# Mutating an antibody Fv against an Mrr-like domain protein

The target is the restriction system protein Mrr-like N-terminal domain-containing protein from Actinomycetota.

Target sequence: MSRRDLVHILDALWTASGGRPNVGMSVSDLDIAIGRGRRDMRTPLNLQSLNEDGRAAPLPDGTWALTPAGIDWLKQDRELSDR

Starting Fv, with heavy (HC) and light (LC) chains each numbered sequentially: VH: QVQLVQSGAEVKKPGSSVKVSCKASGGIFSDYQFNWVRQAPGQGLEWMGGIIIGEDMTNYAQKFQGRVTITADKSTSTAYMELSSLRSEDTAVYYCARHPSPDEPNDEDEEVWGQGTTVTVSS VL: QSVLTQPPSASGTPGQRVTISCSGSSSNIGGTWVNWYQQLPGTAPKLLIYDDNKRPSGVPDRFSGSKSGTSASLAISGLQSEDEADYYCAAIDVSLVAGVFGGGIKLTVL

Co-folded model of the target and the binder:
């Protein structure tokens, strides 16, 4: 499981939500946002991993959103990457 | 031009296992998703599971969870599907298919299917 | 029952336009992408449409795909006798974390 891919998904969710929880993106829109041309199970499986870690969660409408823990994690990662 | 060549037909008894191979030749194996799809006689297509090579990520349809194992051998460019505790309703043609890579910018990459492997489960 | 719903059969005459439907939900067709497969008798399925509406190289432009909400359609214009086959829609379901197929539709060309 690539850490870079997980960060790309969290970044896309952040961009779509303005860093807020409970604002979702579809898997299809996520694939577009992270530049995945031919779609396979990578994004659904990455989201499952993020869900197990408590960083992203599914919404009732089938979209995916950041959790508060995911927001905090991404803020910390961005501070390290900006160095 | 990539081709997927599957192992030959098998006749199995209930309670046994089968392992079907799917060898990629003339093309790339790594970083692709390989899917296993079966079709019982006169029935529709049924997705069983898949593996993303390089990521070593597998996932299975709930119906087969606990009975199916999908693996790959990069050194021989071969994917495998093993189904255990066979029943008569597992009689089907089993297909492997290579899905195009999501990181490949060439939209002309094609999905490729194997020829199918007939598995017959009878006492 | 299949996760995606297709009528069991359809028919048409040569030259006619036919439309084949596929019905799903927000967790599959509505949120992911739709592939269409053609299966001629005794052969492996062949990818006909991917990513909702794109054709692989070698697929004639008389085959077209579309998607609206949680439903998808395959249209075949200029129907030919060799189009007699089974047609399947497919998608990924994010709740099941699985590939899903429609039950298939047998197209007869009269």
């Amino acid at each position: 499981m690539s850490r870079r891919d997980l960060v790309h998904i969290l970044d896309a969710l952040w961009t779509a939500s303005g860093g807020r929880p409970n604002v979702g993106m579809s898997v299809s829109d996520l694939d577009i946002a992270i530049g995945r041309g031919r779609r396979d199970m990578r994004t659904p499986l990455n989201l499952q991993s993020l869900n197990e870690d408590g960083r992203a969660a599914p919404l009732p409408d089938g979209t995916w959103a950041l959790t508060p823990a995911g927001i905090d994690w991404l803020k910390q990662d961005r501070e390290l990457s900006d160095r | 031009q990539v081709q997927l060549v599957q192992s030959g037909a098998e006749v199995k008894k209930p309670g046994s296992s089968v392992k079907v191979s799917c060898k990629a030749s003339g093309g790339i194996f790594s970083d692709y998703q390989f899917n296993w799809v079966r079709q019982a006689p006169g029935q529709g297509l049924e997705w069983m599971g898949g593996i993303i090579i390089g990521e070593d990520m597998t996932n299975y349809a709930q119906k087969f969870q606990g009975r199916v194992t999908i693996t790959a051998d990069k050194s021989t460019s071969t994917a495998y599907m093993e189904l255990s505790s066979l029943r008569s309703e597992d009689t089907a043609v089993y297909y492997c298919a290579r899905h195009p890579s999501p990181d490949e910018p060439n939209d002309e990459d094609e999905e490729v299917w194997g020829q199918g492997t007939t598995v017959t489960v009878s006492s | 029952q299949s996760v995606l719903t297709q009528p069991p059969s359809a028919s048409g005459t040569p030259g006619q336009r036919v439309t084949i439907s596929c019905s799903g939900s927000s967790s599959n067709i509505g949120g992911t992408w739709v592939n269409w497969y053609q299966q001629l008798p005794g052969t492996a399925p062949k990818l006909l449409i991917y990513d909702d509406n794109k054709r692989p190289s070698g697929v004639p432009d008389r085959f077209s795909g579309s998607k609206s909400g949680t439903s998808a359609s395959l249209a075949i214009s200029g129907l030919q006798s060799e189009d007699e086959a089974d047609y399947y829609c497919a998608a990924i379901d994010v709740s099941l974390v699985a590939g899903v197929f429609g039950g298939g539709i047998k197209l007869t060309v009269l």

All structures and binding outcomes described here are computed, not measured.

## Trial 1: LC p.Gly31Asn and LC p.Val94Leu

What happens when CDR-L1 gains an amide and a CDR-L3 side chain lengthens?

Prediction: The variant is a better predicted binder and becomes the template, the design on which mutations are tried. LC Asn31 keeps glycine's backbone hydrogen bonds to target Val27 and Ser28, adds packing against target Ser26 and Gly62, and replaces LC Ser26 in bonding to the target Asp61 backbone. LC Leu94 retains target Val27 and reaches Pro44. Either mutation, or both, could be responsible.

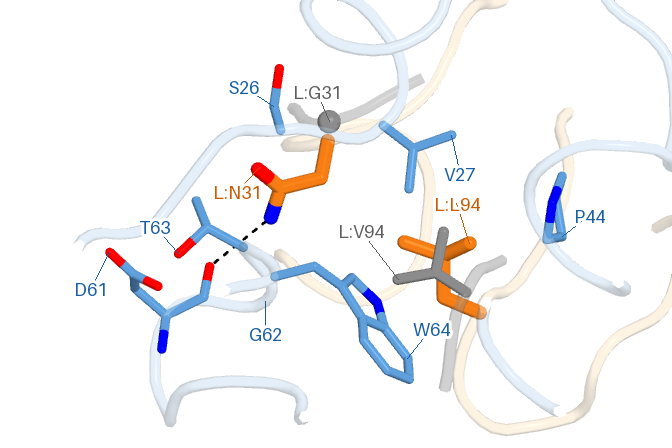
LC p.Gly31Asn and p.Val94Leu near target Ser26, Val27, Pro44 and Asp61, with old side chains gray, new ones orange and target residues blue. Here and below, any dashes link polar atoms that lie close in one sampled model; some don't hold up in repeat predictions, and the text doesn't count them.

## Trial 2: HC p.Ser101Leu

How does leucine compare with a small, polar serine in CDR-H3?

Prediction: Predicted affinity rises sharply, and the mutation joins the template. Serine only grazes target Arg38, whereas leucine lies against target Arg42. Covering the nonpolar stem of that arginine plausibly outweighs the hydrogen bonds lost from HC Asp31 and His99. New packing by HC Pro102 and LC Trp33 around target Gly37 may also help.

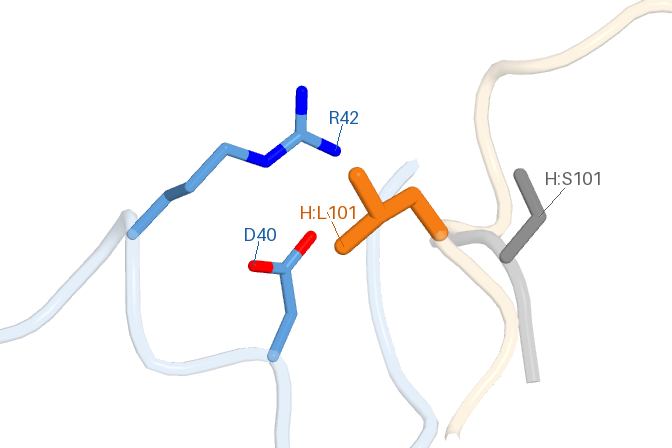
HC p.Ser101Leu beside target Asp40 and Arg42.

## Trial 3: HC p.Asp103Tyr

What if a nearby CDR-H3 acid becomes aromatic?

Prediction: Predicted affinity is about the same, so the template stands. Aspartate's salt bridge to target Arg42 gives way to tyrosine packing along target Gly35 to Arg38, while HC Pro102 loses much of its own packing. The gains and losses may cancel.

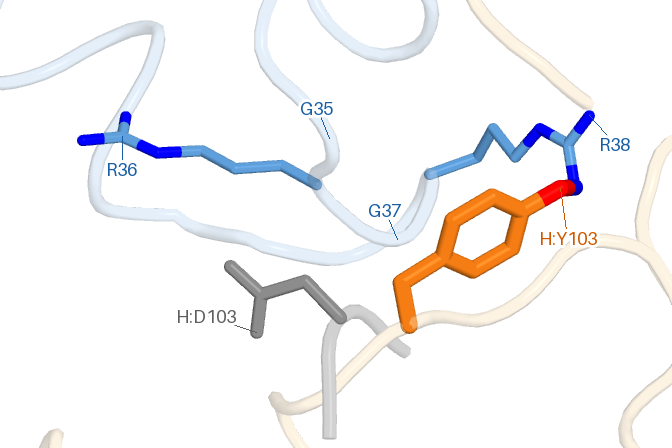
HC p.Asp103Tyr along target Gly35 to Arg38, with the old binder overlaid on the new pose.

## Trial 4: LC p.Trp33Phe

What does a smaller aromatic ring do in CDR-L1?

Prediction: The mutation is predicted to strengthen binding and is carried forward. Phenylalanine keeps tryptophan's contacts with target Ser28, Ile32 and Gly37, but neither touches nor hydrogen-bonds to target Asp31. Those losses do not explain the gain, though a compact ring may fit more comfortably.

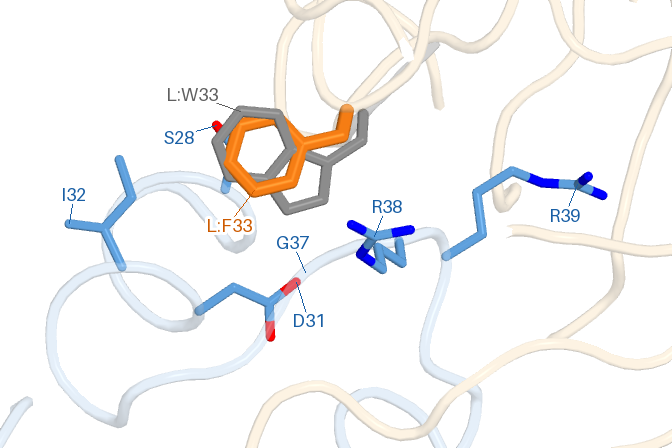
LC p.Trp33Phe among target Ser28, Asp31, Ile32 and Gly37.

## Trial 5: LC p.Thr32Val

One position earlier in CDR-L1, does exchanging a hydroxyl for a methyl matter?

Prediction: The variant is about level by the score and is not kept. Threonine brushes target Val27 and Ser28, and valine settles more closely against Val27. The added nonpolar contact seems too small to count.

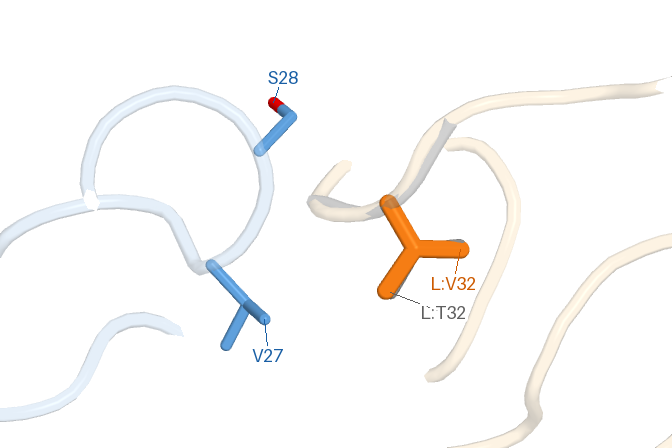
LC p.Thr32Val next to target Val27 and Ser28.

## Trial 6: HC p.Gln33Glu

What follows when a CDR-H1 amide becomes an acid?

Prediction: Modelled binding hardly moves, and glutamine stays. Both residues hydrogen-bond to the target Met41 backbone. Glutamate loses the packing against that methionine and puts a negative charge near target Asp40, apparently at little cost.

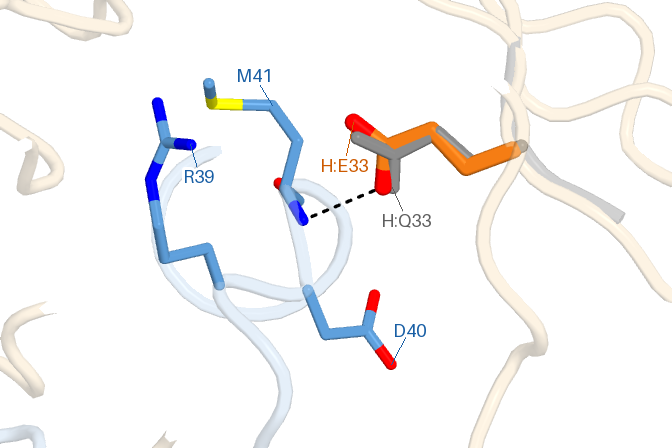
HC p.Gln33Glu with target Arg39, Asp40 and Met41.

## Trial 7: HC p.Met57Ala and HC p.Asp103Thr

Suppose a CDR-H2 methionine is trimmed while CDR-H3 loses a charge: how does the design fare?

Prediction: It is a comparable predicted binder, and neither mutation is retained. Alanine gives up methionine's contacts with target Met1 and Leu45. Threonine loses the salt bridge to target Arg42 and only skims target Gly35. Removing a like charge near target Asp40 might compensate, but the paired mutations cannot be judged separately.

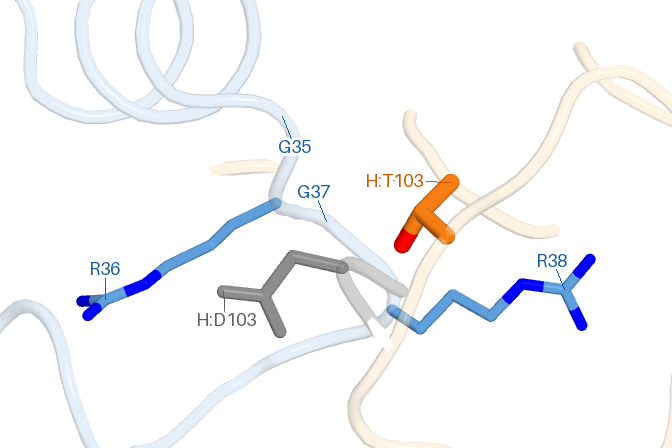
HC p.Asp103Thr near target Gly35 to Arg38, with the old binder superimposed on the new pose.

## Trial 8: HC p.Asn59Leu

How does a hydrophobic replacement for this CDR-H2 asparagine perform?

Prediction: Computed affinity holds steady, and the template is unchanged. Leucine keeps the contact with target Leu45 and adds Met41, while HC Glu55 meets target Arg42. Nonpolar neighbours suit leucine chemically, yet no advantage emerges.

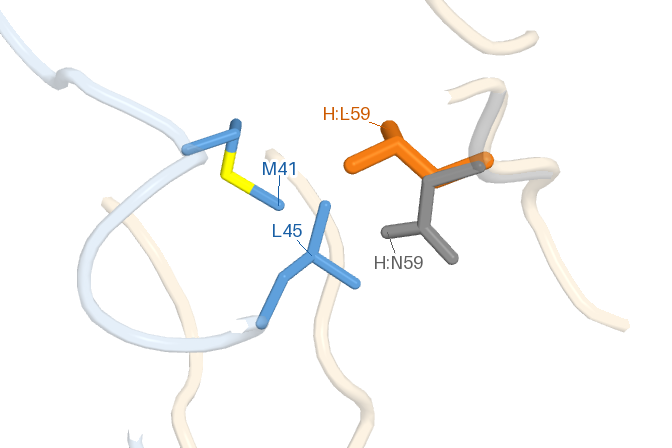
HC p.Asn59Leu beside target Met41 and Leu45.

## Trial 9: HC p.Pro102Arg

What if a rigid CDR-H3 proline becomes a long, flexible cation?

Prediction: Binding is predicted to stay much the same, and proline remains. It nestles against target Arg36, Gly37, Arg38 and Asp40, whereas arginine scarcely reaches target Gly35. The contacts do not explain why this loss is tolerated.

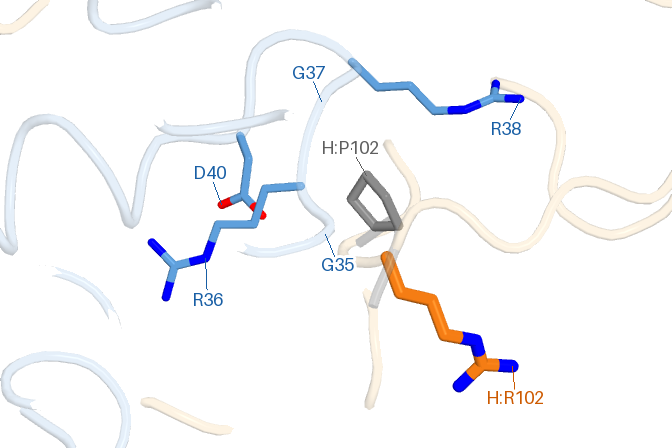
HC p.Pro102Arg near target Gly35 to Arg38 and Asp40.

## Trial 10: LC p.Asp51Arg

What does reversing a CDR-L2 charge do beside the target's arginine-rich loop?

Prediction: The variant is neither superior nor inferior by the score and is set aside. Arginine still touches target Gly37 but lacks aspartate's hydrogen bond to the target Arg38 backbone. HC Leu101 also shifts from target Arg42 to Asp40. Aspartate forms no salt bridge in the template, which may be why its charge matters little.

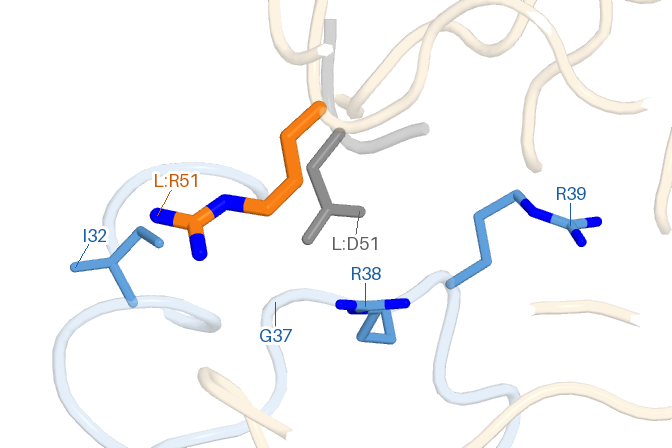
LC p.Asp51Arg near target Ile32, Gly37, Arg38 and Arg39.

## Trial 11: LC p.Asp51Gln

And what about a neutral amide at the same position?

Prediction: Predicted affinity is essentially unaltered, so aspartate stays. Glutamine keeps the packing against target Gly37 and bonds to its backbone instead of that of Arg38. Acid, base and amide all touch this glycine, suggesting a site open to varied polar side chains.

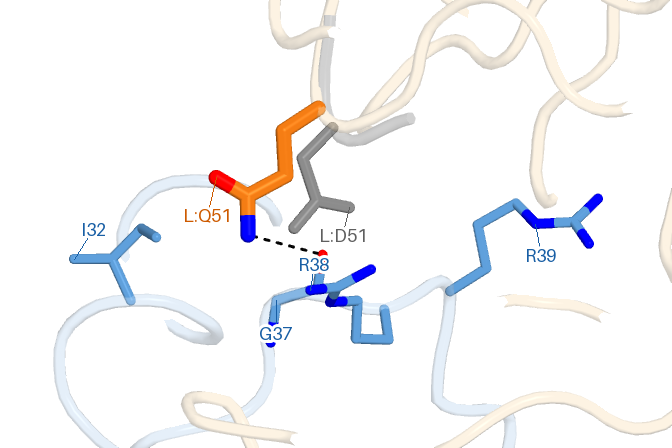
LC p.Asp51Gln alongside target Gly37, Arg38 and Arg39.

## Trial 12: HC p.Leu101Pro

How does CDR-H3 respond when its leucine becomes proline?

Prediction: The variant is a similar predicted binder, and the template keeps leucine. Proline loses the packing against target Arg42 and makes no stable contact, although HC Glu55 now touches that arginine. Direct packing therefore seems an incomplete explanation for leucine's advantage over serine. Leucine and proline might both favor a suitable loop shape.

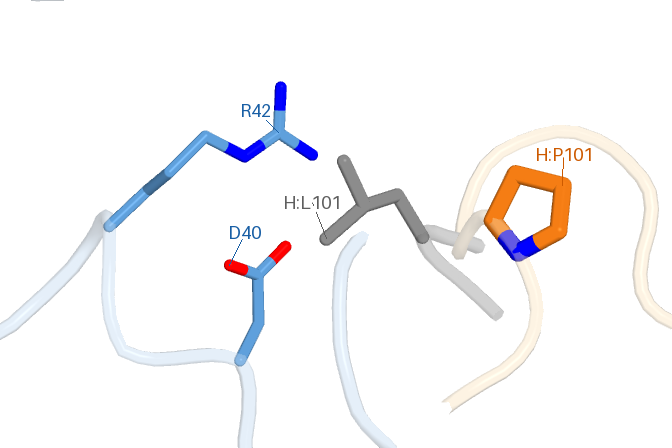
HC p.Leu101Pro with target Asp40 and Arg42.

## Trial 13: HC p.Ile52Trp and LC p.Phe33Leu

What results from adding an aromatic side chain to CDR-H2 while removing one from CDR-L1?

Prediction: Predicted affinity falls, and the template stands. HC Trp52 keeps isoleucine's contacts with target Met41 and Arg42, adding Leu45 and a hydrogen bond to Asp40. However, HC Gln33 loses its hold on target Met41, and HC Leu101 leaves target Arg42. LC Leu33 retains target Ser28 but loses Ile32 and Gly37. Crowding by tryptophan, loss of the phenyl ring, or both could be the cause.

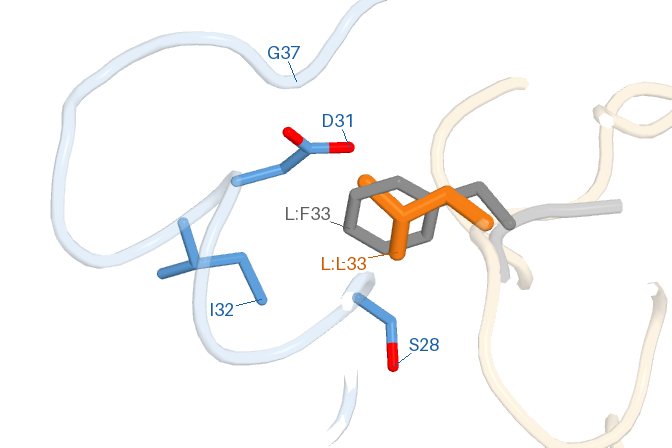
LC p.Phe33Leu among target Ser28, Asp31, Ile32 and Gly37.

## Trial 14: HC p.Asp103Trp

What does the bulkiest side chain do in place of this CDR-H3 aspartate?

Prediction: Expected binding is little changed, and the mutation is not adopted. Tryptophan finds no lasting contact. The salt bridge to target Arg42 disappears, but so does the like charge near target Asp40. Aspartate's attraction and repulsion may roughly balance, which also fits the tyrosine and threonine variants.

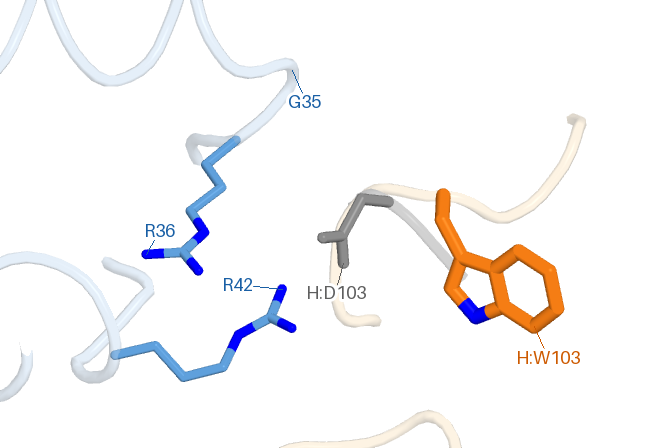
HC p.Asp103Trp near target Gly35, Arg36 and Arg42.

## Trial 15: HC p.Ile52Ala

What happens when this CDR-H2 side chain shrinks to a methyl?

Prediction: The variant roughly ties by the score, and isoleucine stays. Alanine still touches target Arg42, but both it and LC Ile92 lose target Met41. HC Glu55 gains contact with target Arg42. Isoleucine's bulk appears dispensable.

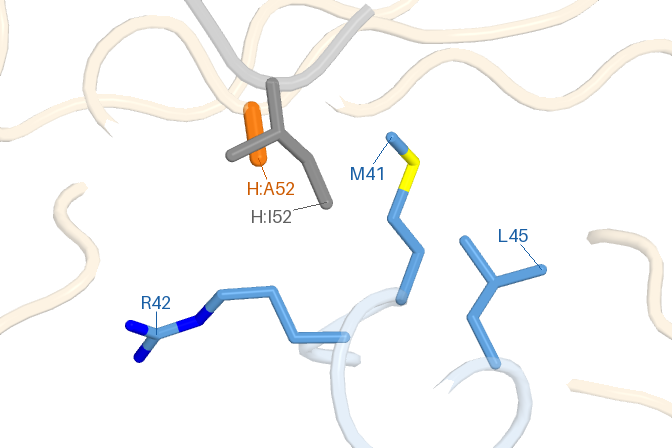
HC p.Ile52Ala beside target Met41, Arg42 and Leu45.

## What does this target want from a binder?

The best design is the template from trial 4, a far better predicted binder than the start, with a confidently modelled interface. It carries HC p.Ser101Leu and LC p.Gly31Asn, p.Trp33Phe and p.Val94Leu.

Final sequence: VH: QVQLVQSGAEVKKPGSSVKVSCKASGGIFSDYQFNWVRQAPGQGLEWMGGIIIGEDMTNYAQKFQGRVTITADKSTSTAYMELSSLRSEDTAVYYCARHPLPDEPNDEDEEVWGQGTTVTVSS VL: QSVLTQPPSASGTPGQRVTISCSGSSSNIGNTFVNWYQQLPGTAPKLLIYDDNKRPSGVPDRFSGSKSGTSASLAISGLQSEDEADYYCAAIDLSLVAGVFGGGIKLTVL

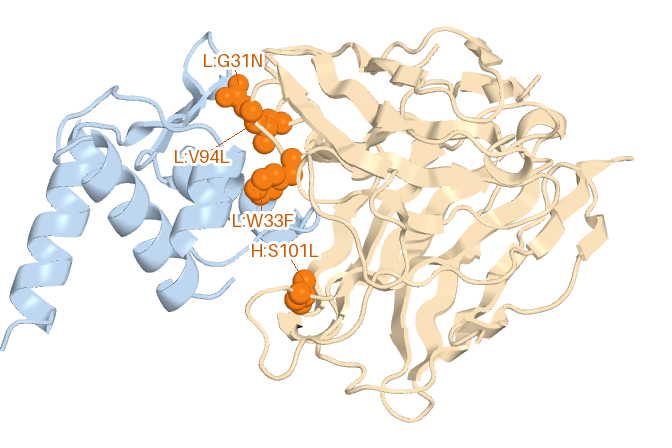
The final complex, with the target pale blue, the binder pale orange and side chains that differ from the start as orange spheres.

The predictions favor a CDR-H3 that lies along the target's arginine-rich stretch from Arg36 to Arg42. HC Pro100, Leu101 and Pro102 supply packing, while HC Asp103 and Glu104 form salt bridges with target Arg42. The clearest preference is at HC position 101, for nonpolar leucine or proline over serine.

On the light chain, they favor phenylalanine over tryptophan at position 33, against target Ser28, Ile32 and Gly37. LC Asn31 and Leu94 are favored as a pair, offering hydrogen bonds to the target backbone and nonpolar contact with target Val27. Framework LC Tyr37 and Tyr50 hydrogen-bond to target Arg39 and Arg38 respectively, though their importance is untested.

HC positions 33, 57, 59, 102 and 103 and LC positions 32 and 51 accept the replacements tried without predicted gain, as does HC position 52 with alanine, so an extra contact alone is a poor guide. The predictions argue against returning to serine at HC position 101, and against combining a bulky HC Trp52 with a non-aromatic LC Leu33.